# Substitutions in a minibinder against an NlpC/P60 domain-containing protein

The target, an NlpC/P60 domain-containing protein from candidate phyla bacteria (possibly a single domain of it): MSTPRRCSGNACTQIFGLVLLSVGCWVGPVAAEPHGPDDRTRSADVERRRSRTVSLVQRFIGVPYLWGGESAEGFDCSGLVKYVYALAGIAMPHNVAQQYKYGVPVSRDELKPGDLVFFDELRHNGIYVGDGRFVHAGRSGGSVGVARLEDSWFKIRWFGARRLTAEGLSGAGADSRR

The starting binder, 63 residues long: PSAAEREFARRHGGVADLQELLRQGWSPRDAYIELMARATTPTISRAYHLAYMAYREDQRRAQ

Computed backbone of the complex, before any changes:
Amino acid sequence: MSTPRRCSGNACTQIFGLVLLSVGCWVGPVAAEPHGPDDRTRSADVERRRSRTVSLVQRFIGVPYLWGGESAEGFDCSGLVKYVYALAGIAMPHNVAQQYKYGVPVSRDELKPGDLVFFDELRHNGIYVGDGRFVHAGRSGGSVGVARLEDSWFKIRWFGARRLTAEGLSGAGADSRR
Amino acid sequence: PSAAEREFARRHGGVADLQELLRQGWSPRDAYIELMARATTPTISRAYHLAYMAYREDQRRAQ
Repeated sequence: MSTPRRCSGNACTQIFGLVLLSVGCWVGPVAAEPHGPDDRTRSADVERRRSRTVSLVQRFIGVPYLWGGESAEGFDCSGLVKYVYALAGIAMPHNVAQQYKYGVPVSRDELKPGDLVFFDELRHNGIYVGDGRFVHAGRSGGSVGVARLEDSWFKIRWFGARRLTAEGLSGAGADSRR
Repeated sequence: PSAAEREFARRHGGVADLQELLRQGWSPRDAYIELMARATTPTISRAYHLAYMAYREDQRRAQ
């Protein structure tokens, strides 16, 4: 019956000998662990899936461009991204601007293979594969192919990049309305 | 954007939708990202893009 005794009144017995051991027990509910192994496991899993997209996307080089396409018979730019990431176990919408809301922002200087690269004011994107190169479904090229970030069309129209992470998969990120 | 492109953006609601998000306190870039994510047709998407380009041109001229 000591609800009113939450103040330090009972501390003398509790803090002394045996109660000092009980202080360690205040961590009692294991559920109070905010940083369980599941967070690290989830992050490593997303990293593996993202890394796989590099080899996966290259398999589709030569597939025809198809407006609205999201299958191995034809892709548009965001359809290719959606399809390849789905093969790696990460679901994404078939929309460039919606895909831009996934993951965390990455500067052009810090790109890693598997990052999403975005151009032309969110009207085009692709998957970075390293060494300044990315794979995309380009309408003017007629098919899935490799392009370089330093090619003038892409360099001038750089919009940004995103890296898929466990944190970034939780949804449409920052609330910009405030 | 040309005069015809600005009329297209206005006619299809791109200017009004952008101005509404700006009035709500959205930054211009974040408003654009949101509108492009909401766009359900190529026509609406183009209207948002042209409205944004016109907005940026007008801001540059006002400075």

The site includes a target helix bearing Ala97, Gln98, Tyr100 and Lys101, the loop residues Glu121 and Leu122, and the strand residues Arg123 and Phe159. The binder meets it with helices 3 and 4.

Nothing here comes from measurement: every structure and every outcome is computed. Each trial alters the best design so far, called the parent sequence, and is compared with it.

## Trial 1

What follows from changing binder aspartate 30 to threonine, given that Asp30, in helix 3, has no steady contact with the target?

The variant is predicted to bind more weakly, and it cannot be placed on the target with confidence. The contacts do not explain the loss. Asp30 stays.

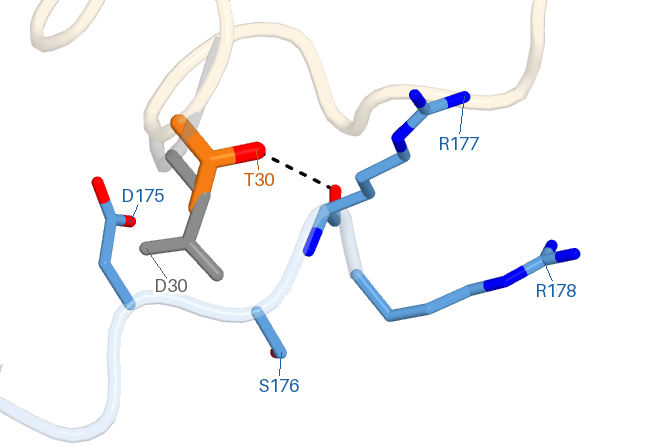
Binder aspartate 30 to threonine near target Asp175, Ser176, Arg177 and Arg178, with the old side chain gray, the new one orange and target residues blue. Here and below, any dashes link polar atoms that lie close in one sampled model; the discussion ignores those that don't recur across predictions.

## Trial 2

Binder Ser45, in helix 4, makes no lasting contact with the target. Does changing serine 45 to alanine matter?

It does: this design is predicted to bind more weakly, so Ser45 is kept. No reliable complex emerges to suggest a cause, but a residue without contacts is evidently not always free to change.

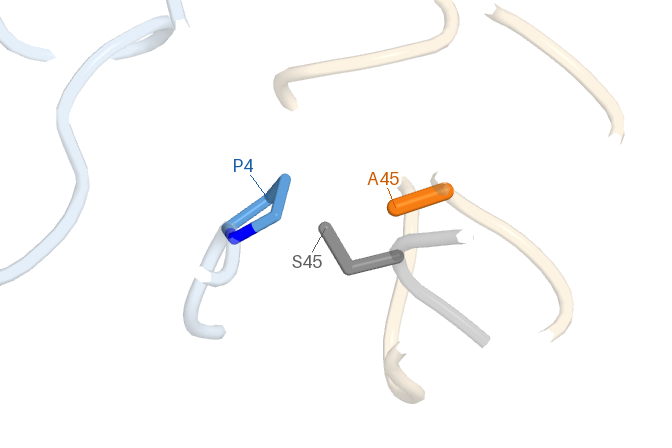
Binder serine 45 to alanine, shown with target Pro4.

## Trial 3

In helix 3, binder Ile33 rests against target Tyr100, Leu122 and Phe159. What is the effect of changing isoleucine 33 to valine?

With valine, the binder is predicted to bind more tightly. Val33 touches the same residues, keeping a branched hydrophobic side chain while shedding a carbon. The smaller group may fit this patch more comfortably, although the unchanged contacts cannot confirm that. Val33 enters the parent sequence.

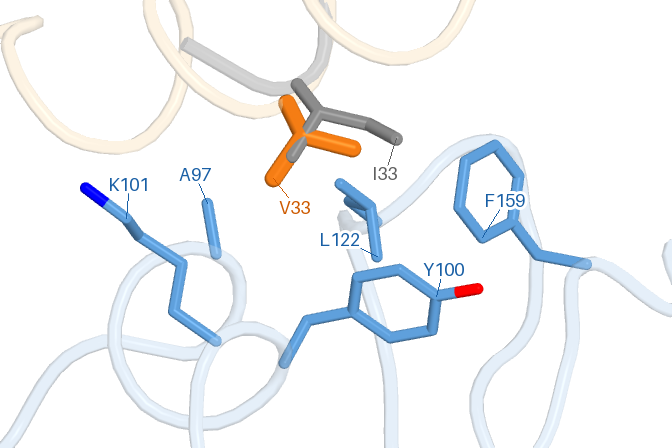
Binder isoleucine 33 to valine among target Ala97, Tyr100, Lys101, Leu122 and Phe159.

## Trial 4

Binder Arg29, in helix 3, lies against target Phe159 and hydrogen-bonds to its backbone and to Tyr100. A turn along, binder Tyr32 touches target Glu121 and Phe159 and bonds to the Glu121 backbone. What happens on changing arginine 29 to valine and tyrosine 32 to histidine?

The resulting design is predicted to bind more weakly and is dropped. His32 preserves the tyrosine's contacts, whereas Val29 loses the arginine's hydrogen bonds and only grazes Phe159. Binder His49 trades its bond to target Glu121 for one to the Asp120 backbone, and binder Tyr52 settles against Glu121. Losing Arg29 is the likelier cause, but neither substitution is tested alone.

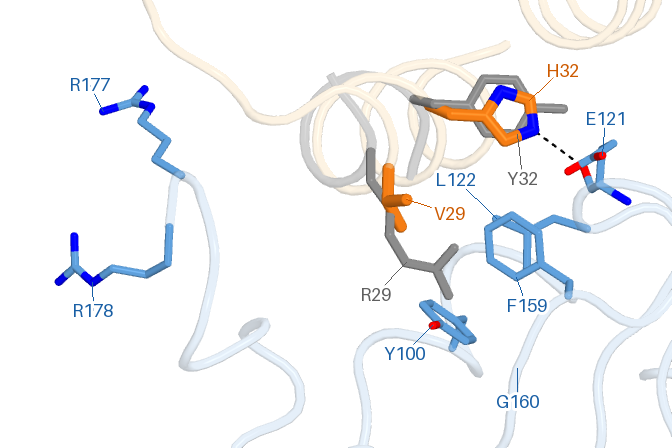
Binder arginine 29 to valine and tyrosine 32 to histidine, near target Tyr100, Glu121, Leu122 and Phe159.

## Trial 5

Binder Arg29 bonds to target Tyr100 and Phe159, while binder Arg56, in helix 4, forms a salt bridge with target Glu121. How does changing arginine 29 to proline and arginine 56 to methionine turn out?

This variant is predicted to bind far more weakly, with no dependable bound arrangement. Proline tends to disrupt helices and cannot donate arginine's hydrogen bonds, and neutral methionine cannot form a salt bridge. Either could account for the loss, and both arginines stay.

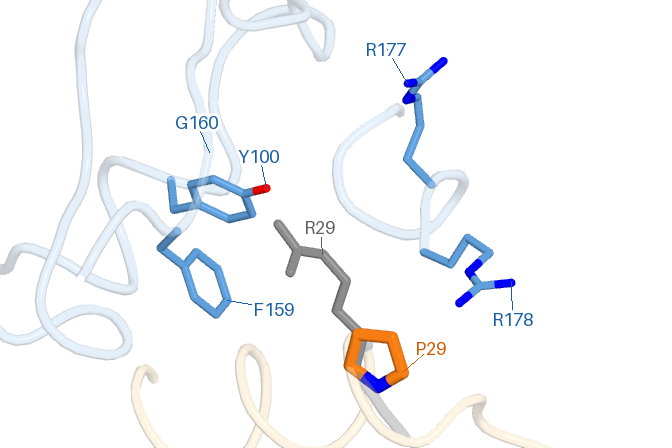
Binder arginine 29 to proline, overlaid on the parent sequence's pose near target Tyr100, Phe159 and Gly160.

## Trial 6

Unlike Arg29, with its bonds to target Tyr100 and Phe159, binder Tyr52 in helix 4 has no consistent target partner. What comes of changing arginine 29 to valine and tyrosine 52 to tryptophan?

Together they give a design predicted to bind far more weakly, and neither is kept. Its position on the target is uncertain. Valine presumably forfeits the same bonds as in trial 4, and the bulky tryptophan may add a cost of its own.

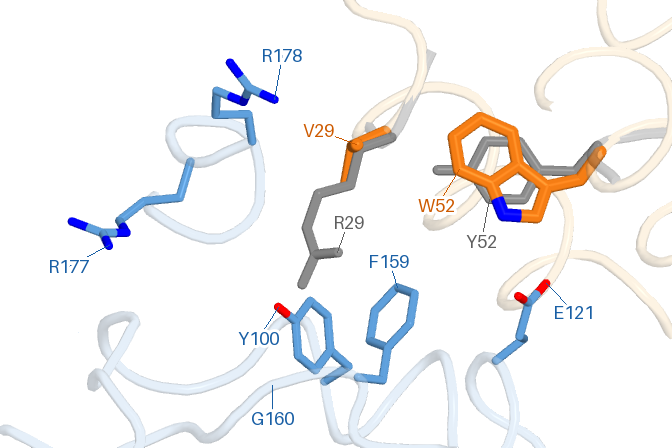
Binder arginine 29 to valine and tyrosine 52 to tryptophan, overlaid on the parent sequence's pose near target Tyr100, Glu121 and Phe159.

## Trial 7

Binder Ala37, in helix 3, sits against target Ala97 and Gln98, and its backbone hydrogen-bonds to Gln98. What does changing alanine 37 to leucine do?

The leucine variant is predicted to bind far more weakly. It finds no convincing placement, probably because the binder and target helices approach too closely here to admit a large side chain. Ala37 remains.

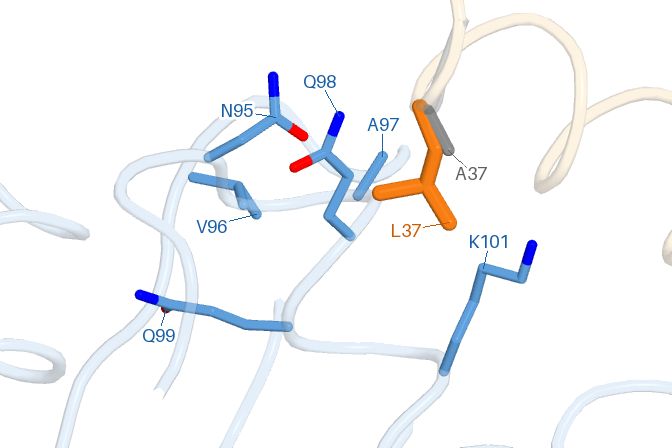
Binder alanine 37 to leucine, overlaid on the parent sequence's pose near target Asn95, Ala97, Gln98 and Lys101.

## Trial 8

Binder Asp30 has no regular target contact, and Val33 meets target Tyr100, Leu122 and Phe159. What results from changing aspartate 30 to threonine and valine 33 to glutamate?

The binder is now predicted to bind far more weakly, and no trustworthy complex forms. Burying a charged glutamate in a hydrophobic patch is likely to be costly, but Thr30 alone is also unfavorable in trial 1, so the blame may be shared. The parent sequence stands.

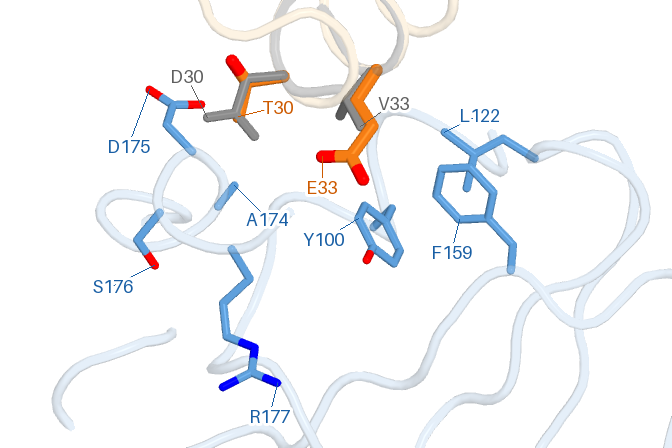
Binder aspartate 30 to threonine and valine 33 to glutamate, overlaid on the parent sequence's pose near target Tyr100, Leu122, Phe159 and Ser176.

## Trial 9

From helix 4, binder His49 touches target Glu121 and hydrogen-bonds to it. How does the design respond to changing histidine 49 to tyrosine?

It is predicted to bind far more tightly. Tyr49 gives up the bond to Glu121 but lies against both Glu121 and target Arg123, and hydrogen-bonds to the latter. The longer side chain seems to suit this spot by offering a ring to the nonpolar stems of these charged residues and a hydroxyl to the arginine. Tyr49 is carried forward.

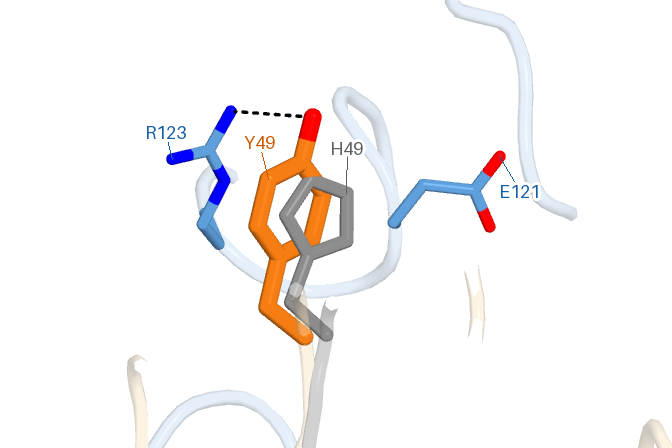
Binder histidine 49 to tyrosine beside target Glu121 and Arg123.

## Trial 10

Binder Arg29 still rests on target Phe159 and bonds to its backbone and to Tyr100. What about changing only arginine 29 to leucine?

Leucine yields a design predicted to bind far more weakly. Leu29 still touches Phe159, but the hydrogen bonds vanish, the binder shifts, and its Val33 loses contact with Phe159. Arginine's polar bonds therefore appear to hold helix 3 in place, a reading that also fits the valine and proline variants. Arg29 is retained.

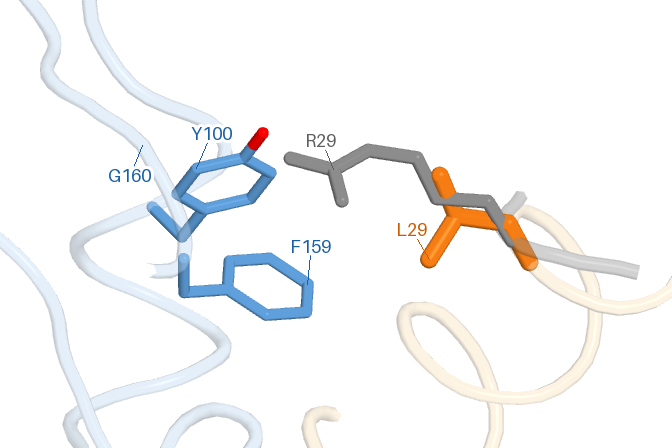
Binder arginine 29 to leucine beside target Tyr100, Phe159 and Gly160.

## Trial 11

The parent sequence now carries Val33 and Tyr49, and its Asp30 still lacks a stable target partner. What does changing aspartate 30 to threonine do in this setting?

The variant is predicted to bind about as tightly as the parent sequence and is not adopted. Thr30 lies against target Ser176, Arg177 and Arg178 and bonds to the Arg177 backbone, while binder Ser27 gains bonds to the backbones of Arg177 and Arg178. These contacts bring no clear benefit, perhaps because holding the end of the target chain still has a cost. The contrast with trial 1 shows that a substitution's effect can depend on the surrounding sequence.

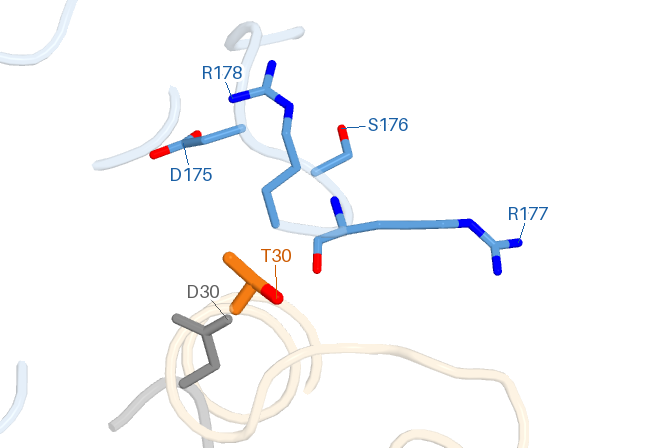
Binder aspartate 30 to threonine beside target Asp175, Ser176, Arg177 and Arg178.

## Trial 12

Neither binder Asp30 nor Arg46, in helix 4, steadily engages the target. What follows from changing aspartate 30 to threonine together with arginine 46 to glutamate?

This combination is predicted to bind more tightly. Glu46 forms a salt bridge with target Arg123. Thr30 again lies along target Ser176 to Arg178, bonding to the Ser176 and Arg177 backbones, and binder Ser27 makes a backbone-to-backbone bond with Arg177.

Since Thr30 alone makes little difference in trial 11, the gain points to Glu46, which plausibly turns repulsion from Arg123 into attraction. Whether it needs Thr30 is untested. Both join the parent sequence.

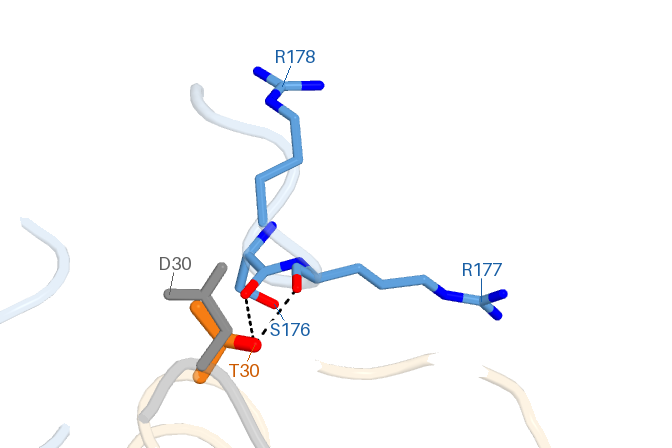
Binder aspartate 30 to threonine, shown with target Ser176, Arg177 and Arg178.

## Trial 13

Binder Tyr49 lies against target Glu121 and Arg123 and bonds to Arg123, while binder Tyr52 just brushes Glu121. What is the effect of changing tyrosine 49 to tryptophan and tyrosine 52 to asparagine?

The new design is predicted to bind far more weakly and has no well-defined place on the target. Tryptophan lacks the hydroxyl and may be too large, while asparagine is a poor helix former. Their effects cannot be separated, and both tyrosines stay.

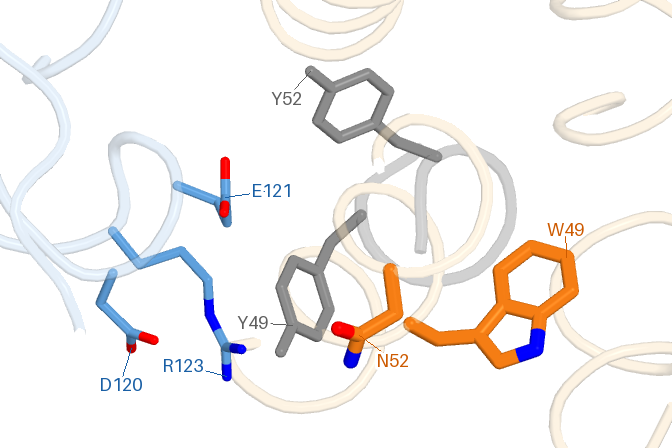
Binder tyrosine 49 to tryptophan and tyrosine 52 to asparagine, overlaid on the parent sequence's pose near target Asp120, Glu121 and Arg123.

## Trial 14

Binder Val33 contacts target Tyr100, Leu122 and Phe159, and binder Tyr49 contacts target Glu121 and Arg123. What happens on changing valine 33 to isoleucine and tyrosine 49 to phenylalanine?

The pair is predicted to bind more weakly and is set aside. Both positions keep their packing partners, but Phe49, having no hydroxyl, loses the hydrogen bond to Arg123. That loss may contribute, though trial 3 suggests that the return to isoleucine also has a price.

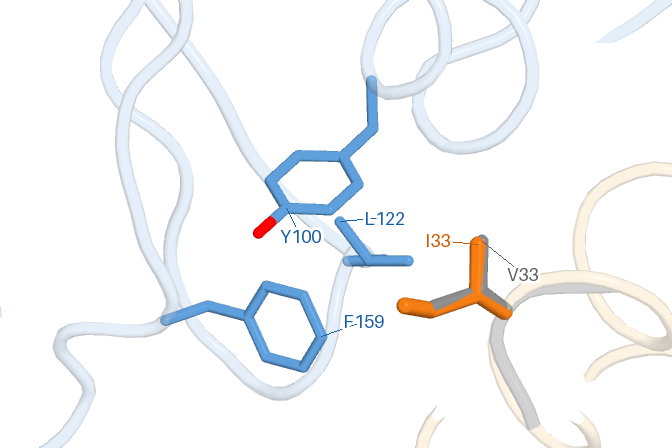
Binder valine 33 to isoleucine near target Tyr100, Leu122 and Phe159, with the earlier binder overlaid on the new pose.

## Trial 15

Binder Ala37 nestles against target Ala97 and Gln98, with a backbone bond to Gln98. What comes of changing alanine 37 to glycine?

With glycine, the design is predicted to bind more weakly. The backbone bond survives and binder Val33 gains contact with target Lys101, but the packing against Ala97 and Gln98 disappears. Glycine may also loosen the helix. Alongside the leucine result, this suggests a space suited to a methyl group, and Ala37 stays.

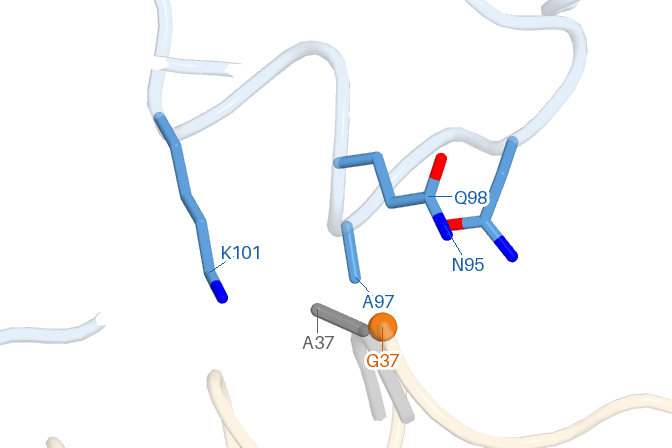
Binder alanine 37 to glycine near target Asn95, Ala97, Gln98 and Lys101.

## Trial 16

Binder Tyr32 leans on target Glu121 and bonds to its backbone, while Ala39, in a binder loop, lightly touches target Asn95. How does changing tyrosine 32 to glycine and alanine 39 to serine turn out?

This variant is predicted to bind far more weakly, and its bound position is unresolved. Glycine removes a contacting ring and may destabilize helix 3, making it the likelier cause, although Ser39 cannot be excluded. Neither is kept.

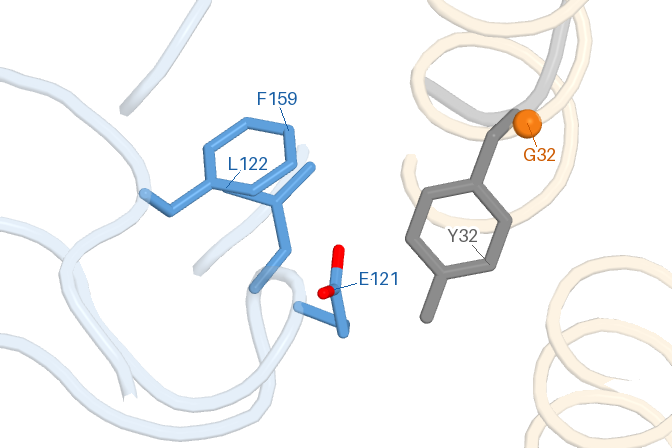
Binder tyrosine 32 to glycine, overlaid on the parent sequence's pose near target Glu121, Leu122 and Phe159.

## What this target wants from a binder

The best design overall comes from trial 12: PSAAEREFARRHGGVADLQELLRQGWSPRTAYVELMARATTPTISEAYYLAYMAYREDQRRAQ

It differs from the start by Thr30, Val33, Glu46 and Tyr49, and is predicted to bind far more tightly, with a confidently modelled interface.

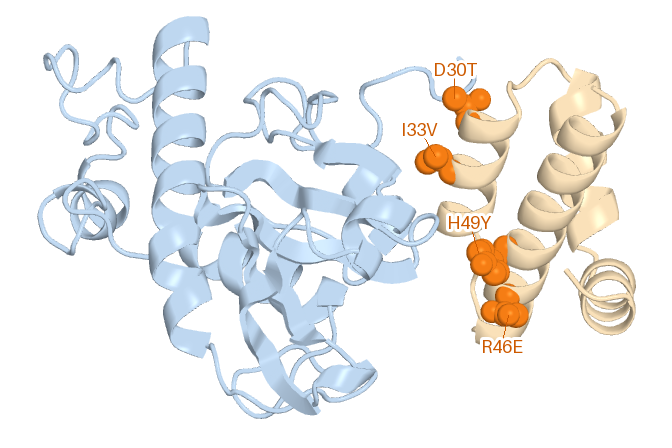
The whole final complex, with the target pale blue, the binder pale orange and side chains that differ from the start as orange spheres.

On binder helix 3, the predictions favor arginine at 29 to hydrogen-bond with target Tyr100 and the Phe159 backbone, a compact hydrophobic valine at 33 against Tyr100, Leu122 and Phe159, and alanine at 37 against Ala97 and Gln98. Binder Tyr32 bonds to the backbone of target Glu121, and binder Glu34 pairs with target Lys101, though neither is tested on its own.

On helix 4, they favor partners for target Glu121 and Arg123: tyrosine at 49 spanning both, glutamate at 46 opposite Arg123, and probably arginine at 56 opposite Glu121. Binder Trp26, Ser27 and Thr30 meet the end of the target chain, but those contacts have no demonstrated benefit of their own.

The predictions argue against nonpolar replacements at binder position 29, leucine or glycine at 37, and alanine at 45. With less certainty, since the evidence comes from paired substitutions, they also discourage a negative charge at 33, glycine at 32, and rings without a hydroxyl at 49.